The target is a DUF448 domain-containing protein from Poribacteria bacterium.

Target sequence: MAAMPIRTCIGCRGKFPKKDLLRFVRDAAGSLQTDPTGKLPGRGAYVCQSQACINVTFKSQKINNHLRSNLSRQVIDSFKQELLSLVSHGNVKGV

Starting antibody Fv, numbered sequentially along each chain: VH: QVQLQQSGAELMKPGASVKISCKATGYTFTSYFIAWVKQRPGHGLEWIGEIYIKYGLTNYNEKFKGKATFTADTSSNTAYMQLSSLTSEDSAVYYCARLDIPTFAMDYWGQGTTLTVSS VL: DIQMTQTTSSLSASLGDRVTISCRASQDIDEYLNWYQQKPDGTVKLLIYYTDNLQSGVPSRFSGSGSGTDYSLTISNLEQEDIATYFCQQKDDYPWTFGGGTKLEIK

Computed backbone of the complex, before any changes:
Amino acid sequence: MAAMPIRTCIGCRGKFPKKDLLRFVRDAAGSLQTDPTGKLPGRGAYVCQSQACINVTFKSQKINNHLRSNLSRQVIDSFKQELLSLVSHGNVKGV
Amino acid sequence: QVQLQQSGAELMKPGASVKISCKATGYTFTSYFIAWVKQRPGHGLEWIGEIYIKYGLTNYNEKFKGKATFTADTSSNTAYMQLSSLTSEDSAVYYCARLDIPTFAMDYWGQGTTLTVSS
Amino acid sequence: DIQMTQTTSSLSASLGDRVTISCRASQDIDEYLNWYQQKPDGTVKLLIYYTDNLQSGVPSRFSGSGSGTDYSLTISNLEQEDIATYFCQQKDDYPWTFGGGTKLEIK
């Protein structure tokens, strides 16, 4: 029996199977990108594939603290909209 | 309408075990967590833990590890909490509640189950 | 563990009053705070989640506010059905913890 990896959603703080969450990382350019395979290097975070959890995650400064980053509001808002679009279209797993 | 119906009051002796049920109706049972909460008379509420029904995935408050065990039966839409090795400190009202995943708040609660442990 | 303190354990007010119930966290909880109402018969309802979001079906006379360590629940235009004990709960860090409750009575 393979263990089911568990991760914490950075938005709602709930514990979920990793496969139910979306991973994202800080890229080398200092911006954010999704990591559907989980293989990208760097400090990452996990979020529920829901509008509520995405909105909470990017509302405060917690994302910069968690990723040890200093991302601008514009970068954060742009990535938030990218995630919201993916969740509403159901495209997260096929990326 | 969402409803959580808990089993009736229990009178138990120290050292015994008890199993409290929580039957869910009015929603898709496997799509939510069920949380369990303890309330002693004149005390506040204590979060015991929660179970993600879809996966049987449990998360316990460290204080209740070894005391409480969560299970669920998806064929009957019923969650269970077993309390073992009962003492007088386990005398309380116990609630089950549905956790809404988008908010992770306890949006619907059962009516409560009173447990009395006396020698 | 994050300790949640409701320093007022009991509060009396008149019908039509505006009542504020306070809740303090032992550390910054970044607005991860819920409010619950427990009626005298033991019935519990969610009122407010994430500090200021009103749960569906809850009357608009209930509102929440706060940030950092200090939070409050406000009931405007108090009604007889508001006789209850009110609990705050933090959801910022495990284990989730509740305040001790504030019992509201109508004089």
């Amino acid at each position: 029996m393979a263990a089911m990896p568990i991760r914490t959603c950075i938005g709602c703080r709930g514990k979920f199977p990793k496969k139910d969450l979306l991973r994202f990382v800080r890229d080398a350019a200092g911006s954010l990108q999704t990591d559907p395979t989980g293989k990208l290097p760097g400090r990452g975070a996990y979020v529920c594939q829901s509008q509520a959890c995405i909105n909470v995650t990017f509302k405060s400064q917690k994302i910069n603290n968690h990723l040890r980053s200093n991302l601008s509001r514009q970068v954060i808002d742009s990535f938030k909209q990218e995630l919201l679009s993916l969740v509403s279209h159901g495209n997260v797993k096929g990326v | 309408q969402v409803q959580l119906q808990q089993s009736g009051a229990e009178l138990m002796k120290p050292g015994a075990s008890v199993k409290i049920s929580c039957k869910a109706t009015g929603y898709t049972f496997t799509s939510y967590f069920i949380a369990w909460v303890k309330q002693r008379p004149g005390h506040g509420l204590e979060w015991i833990g929660e179970i993600y029904i879809k996966y049987g995935l449990t998360n316990y408050n460290e204080k209740f590890k070894g005391k409480a065990t969560f299970t669920a039966d998806t064929s009957s839409n019923t969650a269970y909490m077993q309390l073992s090795s009962l003492t007088s400190e386990d005398s309380a009202v116990y609630y089950c509640a549905r956790l809404d995943i988008p908010t992770f708040a306890m949006d619907y609660w059962g009516q409560g189950t009173t447990l009395t442990v006396s020698s | 563990d994050i300790q949640m303190t409701q320093t007022t354990s009991s509060l009396s007010a008149s019908l039509g009053d505006r009542v504020t119930i306070s809740c303090r966290a032992s550390q910054d909880i970044d607005e991860y705070l819920n409010w619950y109402q427990q009626k005298p018969d033991g019935t519990v309802k969610l009122l407010i989640y994430y500090t200021d979001n009103l749960q569906s079906g809850v009357p608009s006379r209930f509102s929440g506010s706060g940030s950092g360590t200090d939070y409050s629940l406000t009931i405007s235009n108090l009604e007889q059905e508001d006789i209850a004990t009110y609990f705050c709960q933090q959801k910022d860090d495990y284990p989730w913890t509740f305040g001790g409750g504030t019992k509201l009575e109508i004089k």

All complexes described here are modeled, and the binding outcomes drawn from them are predictions, not measurements.

The first mutant changes N to D at light-chain position 53, in CDR-L2, where the asparagine makes no consistent contact with the target. For binding, the mutation is predicted to be very harmful. The mutant cannot be placed on the target with confidence, and the starting design remains the baseline. The contacts do not explain why adding a negative charge here costs so much.

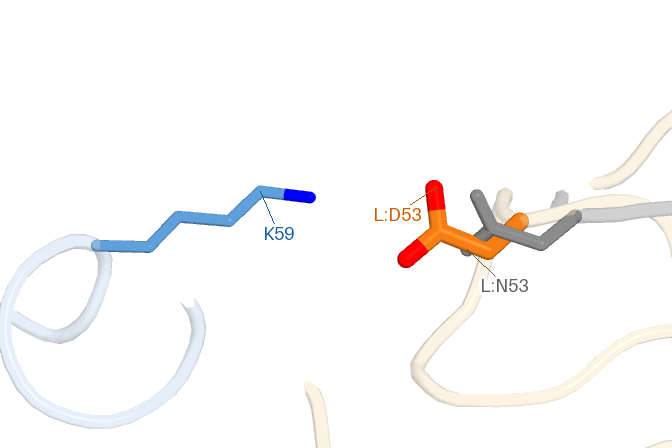
Light-chain N to D at position 53 with target K59, showing the old side chain in gray, the new one in orange and the target in blue. These views use one predicted model apiece and draw its polar contacts as dashes; a bond that most other predictions lack is treated as absent in the text.

The next mutation is Y to R at heavy-chain position 55, in CDR-H2. The tyrosine lies against target M4, P17, K19 and D20 and hydrogen bonds to D20. This mutant is expected to lose much of its affinity for the target, and it yields no reliable complex. Arginine could in principle pair with D20, but it is probably a poor substitute for an aromatic ring against methionine and proline.

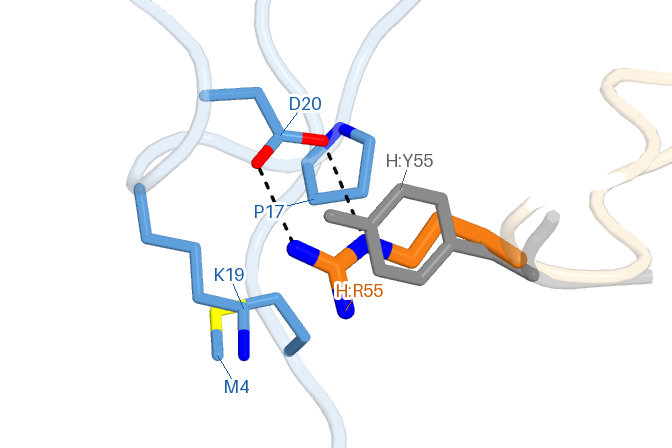
Heavy-chain Y to R at position 55 with target M4, P17, K19 and D20.

Three mutations are then combined: F to Y at heavy-chain position 33, T to L at heavy-chain position 103 and Y to R at light-chain position 94. Of the original residues, only heavy-chain F33 in CDR-H1 has a persistent contact, resting on target F16. The combination appears beneficial to predicted binding and becomes the baseline.

Heavy-chain Y33 keeps the F16 contact and adds a hydrogen bond to the target K15 backbone. Light-chain R94, in CDR-L3, hydrogen bonds to the target R13 backbone and lies along K15 despite their like charges. Heavy-chain L103, in CDR-H3, forms no stable contact. Heavy-chain Y52 and Y55 lose their packing against target P17 and D20, respectively. The new bonds to the backbone of this target strand may account for the gain, but no single mutation can be credited.

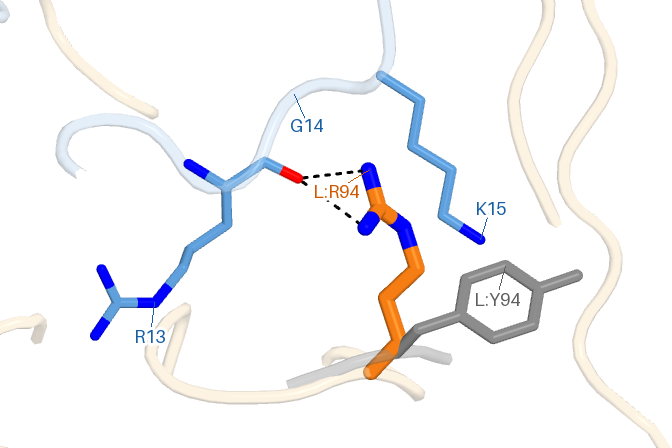
Light-chain Y to R at position 94 with target R13, G14 and K15.

Heavy-chain P102, in CDR-H3, only grazes target A52. The predicted effect of P to L at position 102, judged against the baseline, is a large reduction in binding. No dependable pose emerges. So small a contact hardly explains the loss, which suggests that proline's constrained backbone helps shape the loop or that leucine is too bulky here.

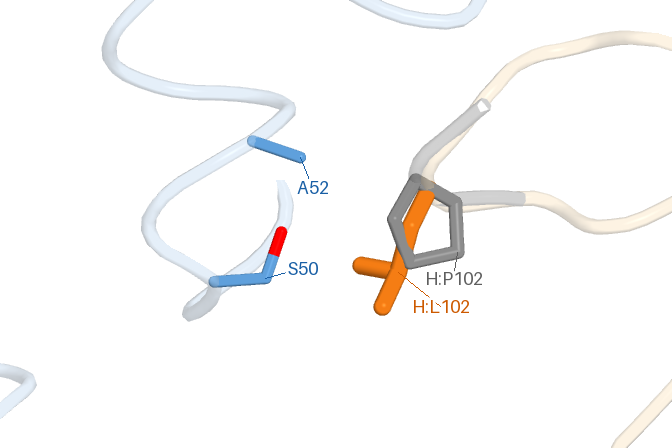
Heavy-chain P to L at position 102 with target S50 and A52.

Another mutant combines Y to F at position 33, Y to R at position 52 and Y to D at position 55, all in the heavy chain. Y33 and Y52 both contact target F16, and Y33 also bonds to the K15 backbone. Y55 covers target M4 and P17 and hydrogen bonds to D20. The mutant shows far poorer predicted binding, and its position on the target is uncertain. Replacing two rings with charged groups and removing a hydroxyl probably disrupts recognition of this largely nonpolar patch, although the individual effects are not separated.

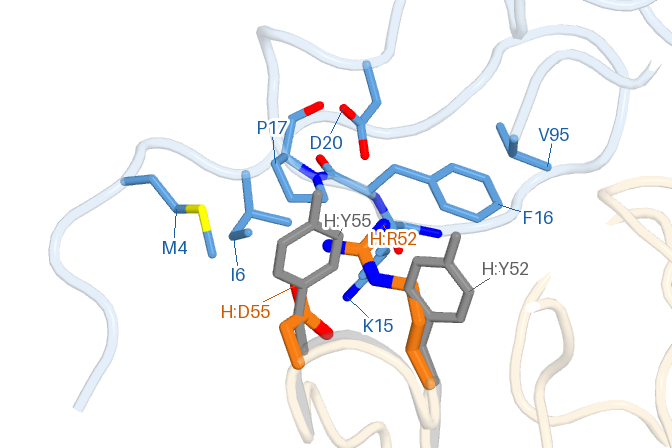
Heavy-chain Y to D at position 55 and Y to R at position 52, overlaid on the baseline pose, with target residues including M4, F16, P17 and D20.

The mutation W to G at light-chain position 96 removes a CDR-L3 side chain that lightly contacts target R13. It is predicted to be harmful to binding. Glycine makes no lasting contact, and light-chain Y32 loses its hydrogen bond to target R13. Light-chain Y32 instead bonds to and packs against target K62, which also gains a salt bridge with light-chain D30. These additions evidently do not compensate, and the tryptophan may help organize the site that holds R13.

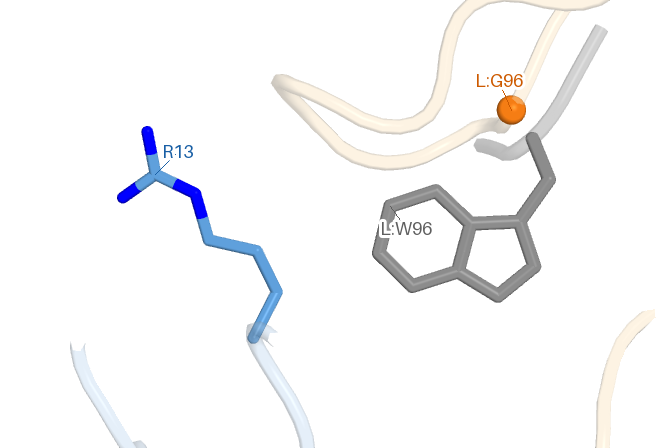
Light-chain W to G at position 96 with target R13.

Y to S at heavy-chain position 55 keeps a hydroxyl but removes the ring that covers target M4 and P17 and positions the hydrogen bond to D20. The mutant is expected to lose a great deal of affinity, and no well-defined complex is obtained. Serine is probably too short to reproduce either interaction.

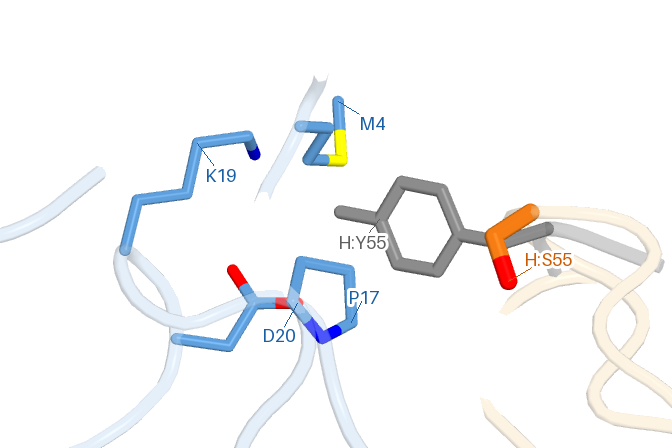
Heavy-chain Y to S at position 55 with target M4, P17, K19 and D20.

Y to D at heavy-chain position 55 is next tested alone, replacing the same contacts with target M4, P17 and D20. It appears strongly detrimental to modeled binding, again without a trustworthy pose. Aspartate lacks the ring and may also be repelled by target D20. This mutation by itself is enough to produce a loss like that of the triple mutant containing it.

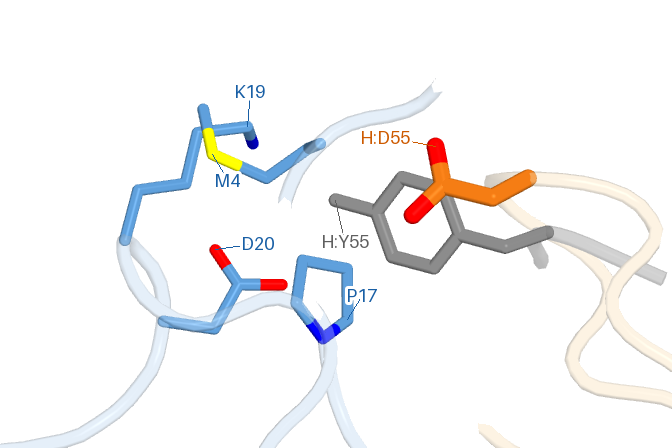
Heavy-chain Y to D at position 55 with target M4, P17, K19 and D20.

Y to K at heavy-chain position 55 offers a flexible, positively charged side chain in place of the tyrosine next to target M4, P17 and D20. Relative to the baseline, the predicted effect is a steep reduction in binding, and the pose is unresolved. Positive, negative and small neutral replacements all fare badly, so the likeliest common cause is the loss of aromatic packing.

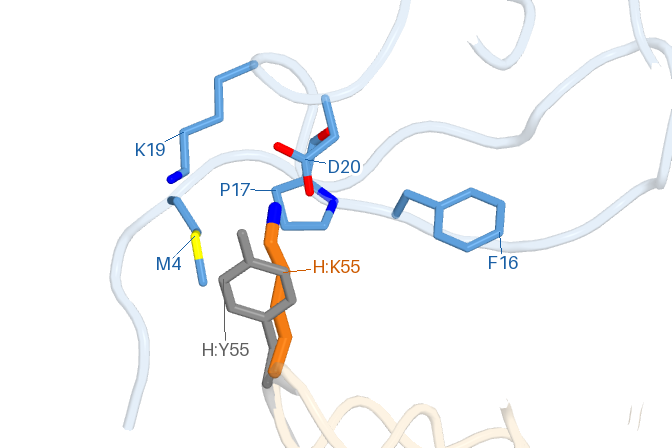
Heavy-chain Y to K at position 55, overlaid on the baseline pose, with target M4, F16, P17, K19 and D20.

A to L at heavy-chain position 105 enlarges a CDR-H3 residue that has no regular contact with the target. The mutant shows much better predicted binding and becomes the baseline. The leucine forms no sustained target contact either, but heavy-chain L103 now packs against target C53, heavy-chain F104 packs against F16, and light-chain D30 hydrogen bonds to the Q61 backbone. The larger side chain may support CDR-H3 in a shape that fits the target better. Heavy-chain Y55 loses its hydrogen bond to target D20, consistent with its ring mattering more than that bond.

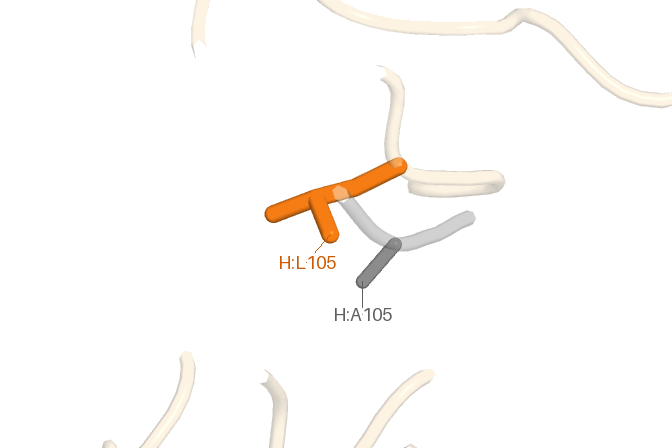
Heavy-chain A to L at position 105, with no target residue near enough to be drawn.

The next mutant carries L to I at heavy-chain position 103, Y to T at light-chain position 50 and D to Y at light-chain position 92. Heavy-chain L103 sits against target A52, C53 and V56, and light-chain Y50 also contacts V56. Light-chain D92 forms salt bridges with target R13 and K62 and a backbone hydrogen bond to R13. For binding, the set is predicted to be highly unfavorable, and no convincing complex results. Both the lost charge pairing and altered packing on the target helix are plausible causes.

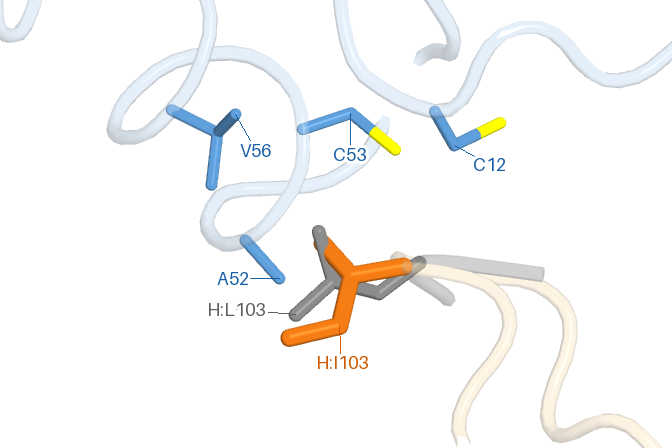
Heavy-chain L to I at position 103 with target C12, A52, C53 and V56.

D to S at heavy-chain position 100 removes a charge from CDR-H3, at a residue with no persistent target contact. The mutant is expected to gain affinity and is adopted as the baseline. Serine also stays out of steady contact, so the interface offers no direct explanation. A small neutral residue may simply be easier to accommodate within the loop.

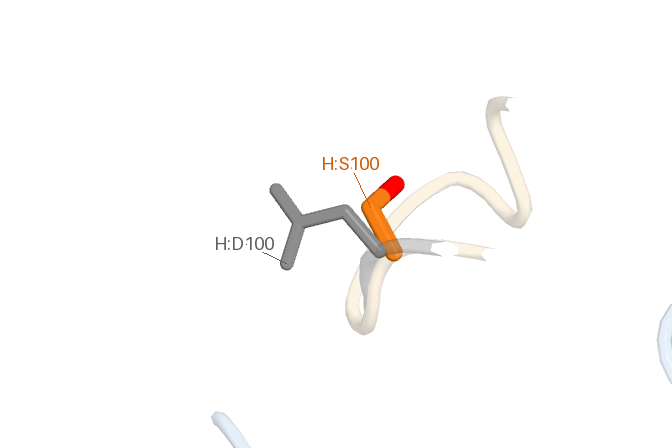
Heavy-chain D to S at position 100, with no target residue near enough to be drawn.

In this baseline, heavy-chain L103 rests on target A52 and C53. L to T at position 103 appears detrimental to predicted binding. Threonine makes only marginal contact with target C12, A52 and C53, and neighboring heavy-chain P102 shifts its packing from target A52 to C48. The shorter, more polar side chain probably covers this nonpolar surface less well. Because the mutation restores the starting residue, it shows that leucine contributes in the current background.

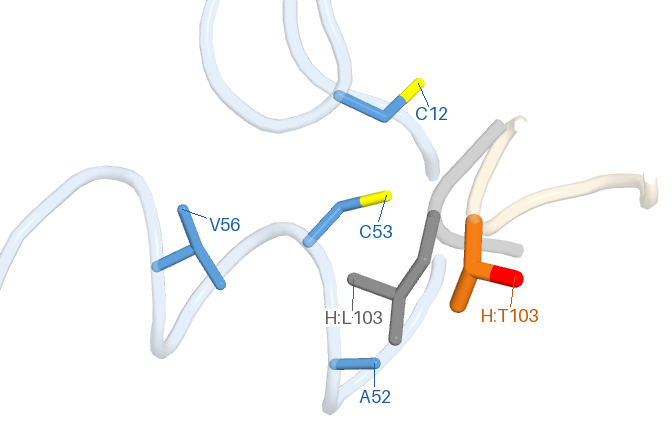
Heavy-chain L to T at position 103 with target C12, A52, C53 and V56.

Y to K at light-chain position 50 replaces a CDR-L2 ring that contacts target V56. Its computed effect on binding is about neutral, and the baseline is kept. Lysine maintains the V56 contact, presumably through its hydrocarbon segment, while light-chain E31 loses its salt bridge to target K59. Neither the ring nor that salt bridge seems essential.

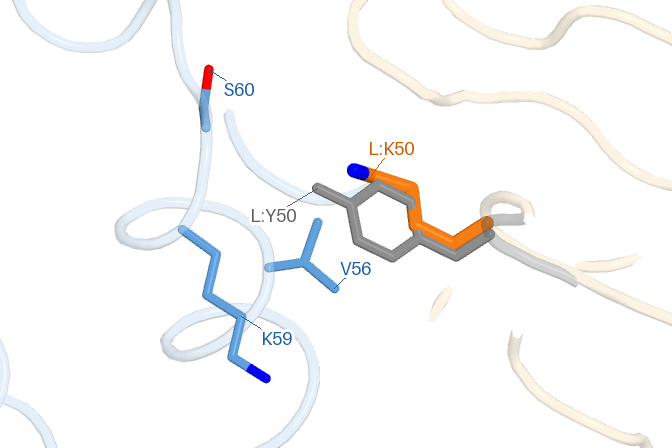
Light-chain Y to K at position 50 with target V56, K59 and S60.

A further mutant combines S to D at heavy-chain position 100 with D to Y at position 92 and R to Y at position 94 of the light chain. Heavy-chain S100 has no stable target contact. Light-chain D92 pairs with target R13 and K62, while light-chain R94 bonds to the R13 backbone and lies along K15. The mutant shows far poorer modeled binding.

Light-chain Y92 keeps the backbone hydrogen bond to target R13 and packs against it, but cannot form the salt bridges. Light-chain Y94 packs against target K15 and bonds to its backbone in place of that of R13. Heavy-chain D100 remains without steady contact. Heavy-chain Y52 moves from target F16 to P17 and D20, and heavy-chain Y55 gains contact with K19. Contacts are lost between heavy-chain N59 and target K15 and between light-chain D28 and target K62. Undoing the favorable serine mutation probably explains part of the decline, and the missing salt bridges may add to it.

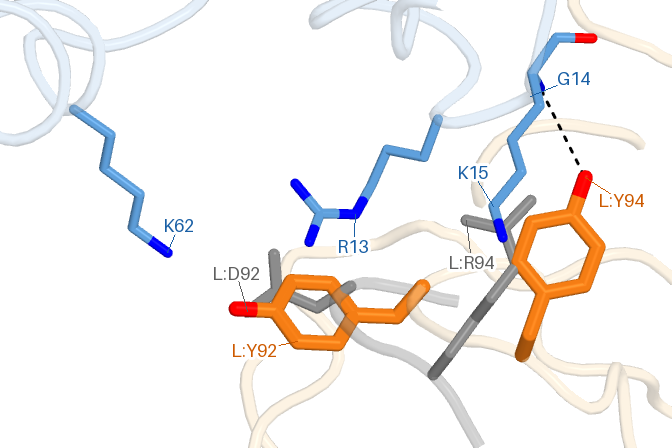
Light-chain R to Y at position 94 and D to Y at position 92 with target R13, G14, K15 and K62.

S to Q at heavy-chain position 31 lengthens a CDR-H1 side chain that does not consistently reach the target. The mutation is predicted to be inconsequential for binding and is not retained. Glutamine finds no regular partner either, which suggests that the position lies outside the working interface.

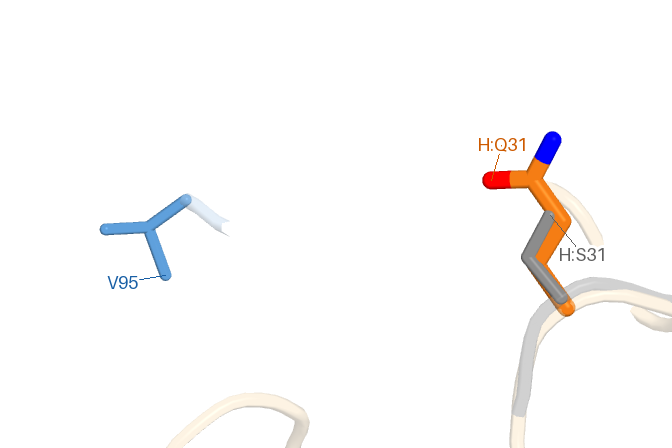
Heavy-chain S to Q at position 31 with target V95.

I to T at light-chain position 29 alters a CDR-L1 residue that just brushes target K62. The mutant is expected to keep roughly the affinity of the baseline, which stays unchanged. Threonine gives up the contact, implying that it contributes little.

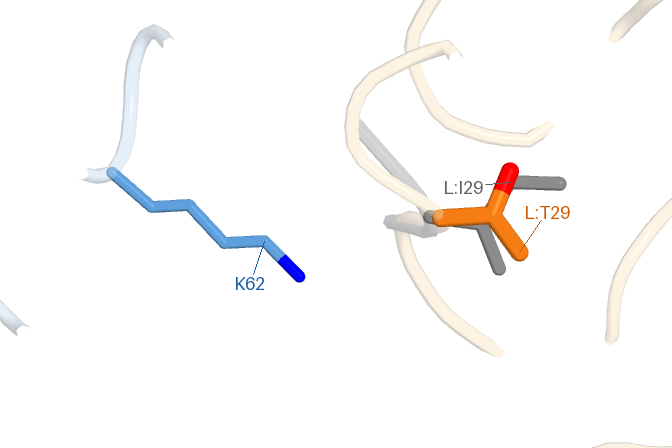
Light-chain I to T at position 29 with target K62.

The best design overall carries F to Y at position 33, D to S at position 100, T to L at position 103 and A to L at position 105 in the heavy chain, together with Y to R at position 94 in the light chain. It is predicted to bind far better than the starting design, with a confidently modeled interface.

Final sequence: VH: QVQLQQSGAELMKPGASVKISCKATGYTFTSYYIAWVKQRPGHGLEWIGEIYIKYGLTNYNEKFKGKATFTADTSSNTAYMQLSSLTSEDSAVYYCARLSIPLFLMDYWGQGTTLTVSS VL: DIQMTQTTSSLSASLGDRVTISCRASQDIDEYLNWYQQKPDGTVKLLIYYTDNLQSGVPSRFSGSGSGTDYSLTISNLEQEDIATYFCQQKDDRPWTFGGGTKLEIK

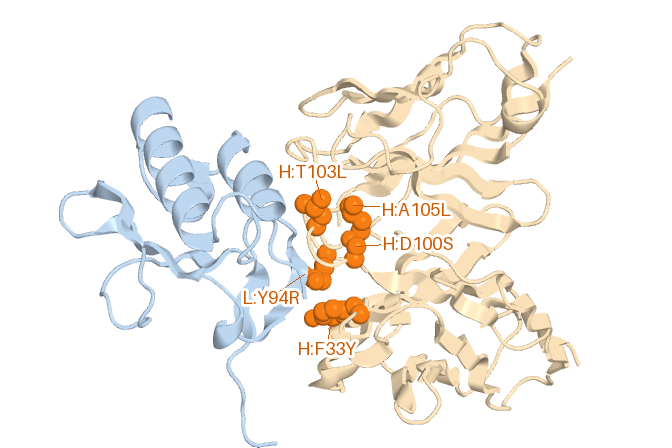
The final complex, with the target in pale blue, the binder in pale orange and the side chains that differ from the start as orange spheres.

For this target, the predictions favor aromatic and nonpolar side chains over the strand around F16 and the nearby helix. Heavy-chain Y33, Y52, I101 and F104 surround target F16, heavy-chain Y55 covers M4 and P17, and heavy-chain L57 meets I6. Heavy-chain P102 and L103 fit against the target surface formed by S50, A52 and C53. Away from direct contact, the models prefer leucine at heavy-chain position 105 and a small neutral residue at position 100.

The target's basic residues and exposed backbone are met mainly by polar groups. Light-chain D92 pairs with target R13 and K62, light-chain Y32 and W96 flank R13, and light-chain D30 bonds to S60 and the Q61 backbone. Light-chain R94 and heavy-chain Y33 bond to the backbone of target R13 and K15, although neither is tested alone.

The predictions disfavor charged or small residues at heavy-chain position 55, leucine at 102 and threonine at 103. In the light chain they disfavor aspartate at 53 and glycine at 96, as well as both combinations that put tyrosine at 92. Heavy-chain position 31 and light-chain positions 29 and 50 each tolerate the single mutation tested, with no predicted gain.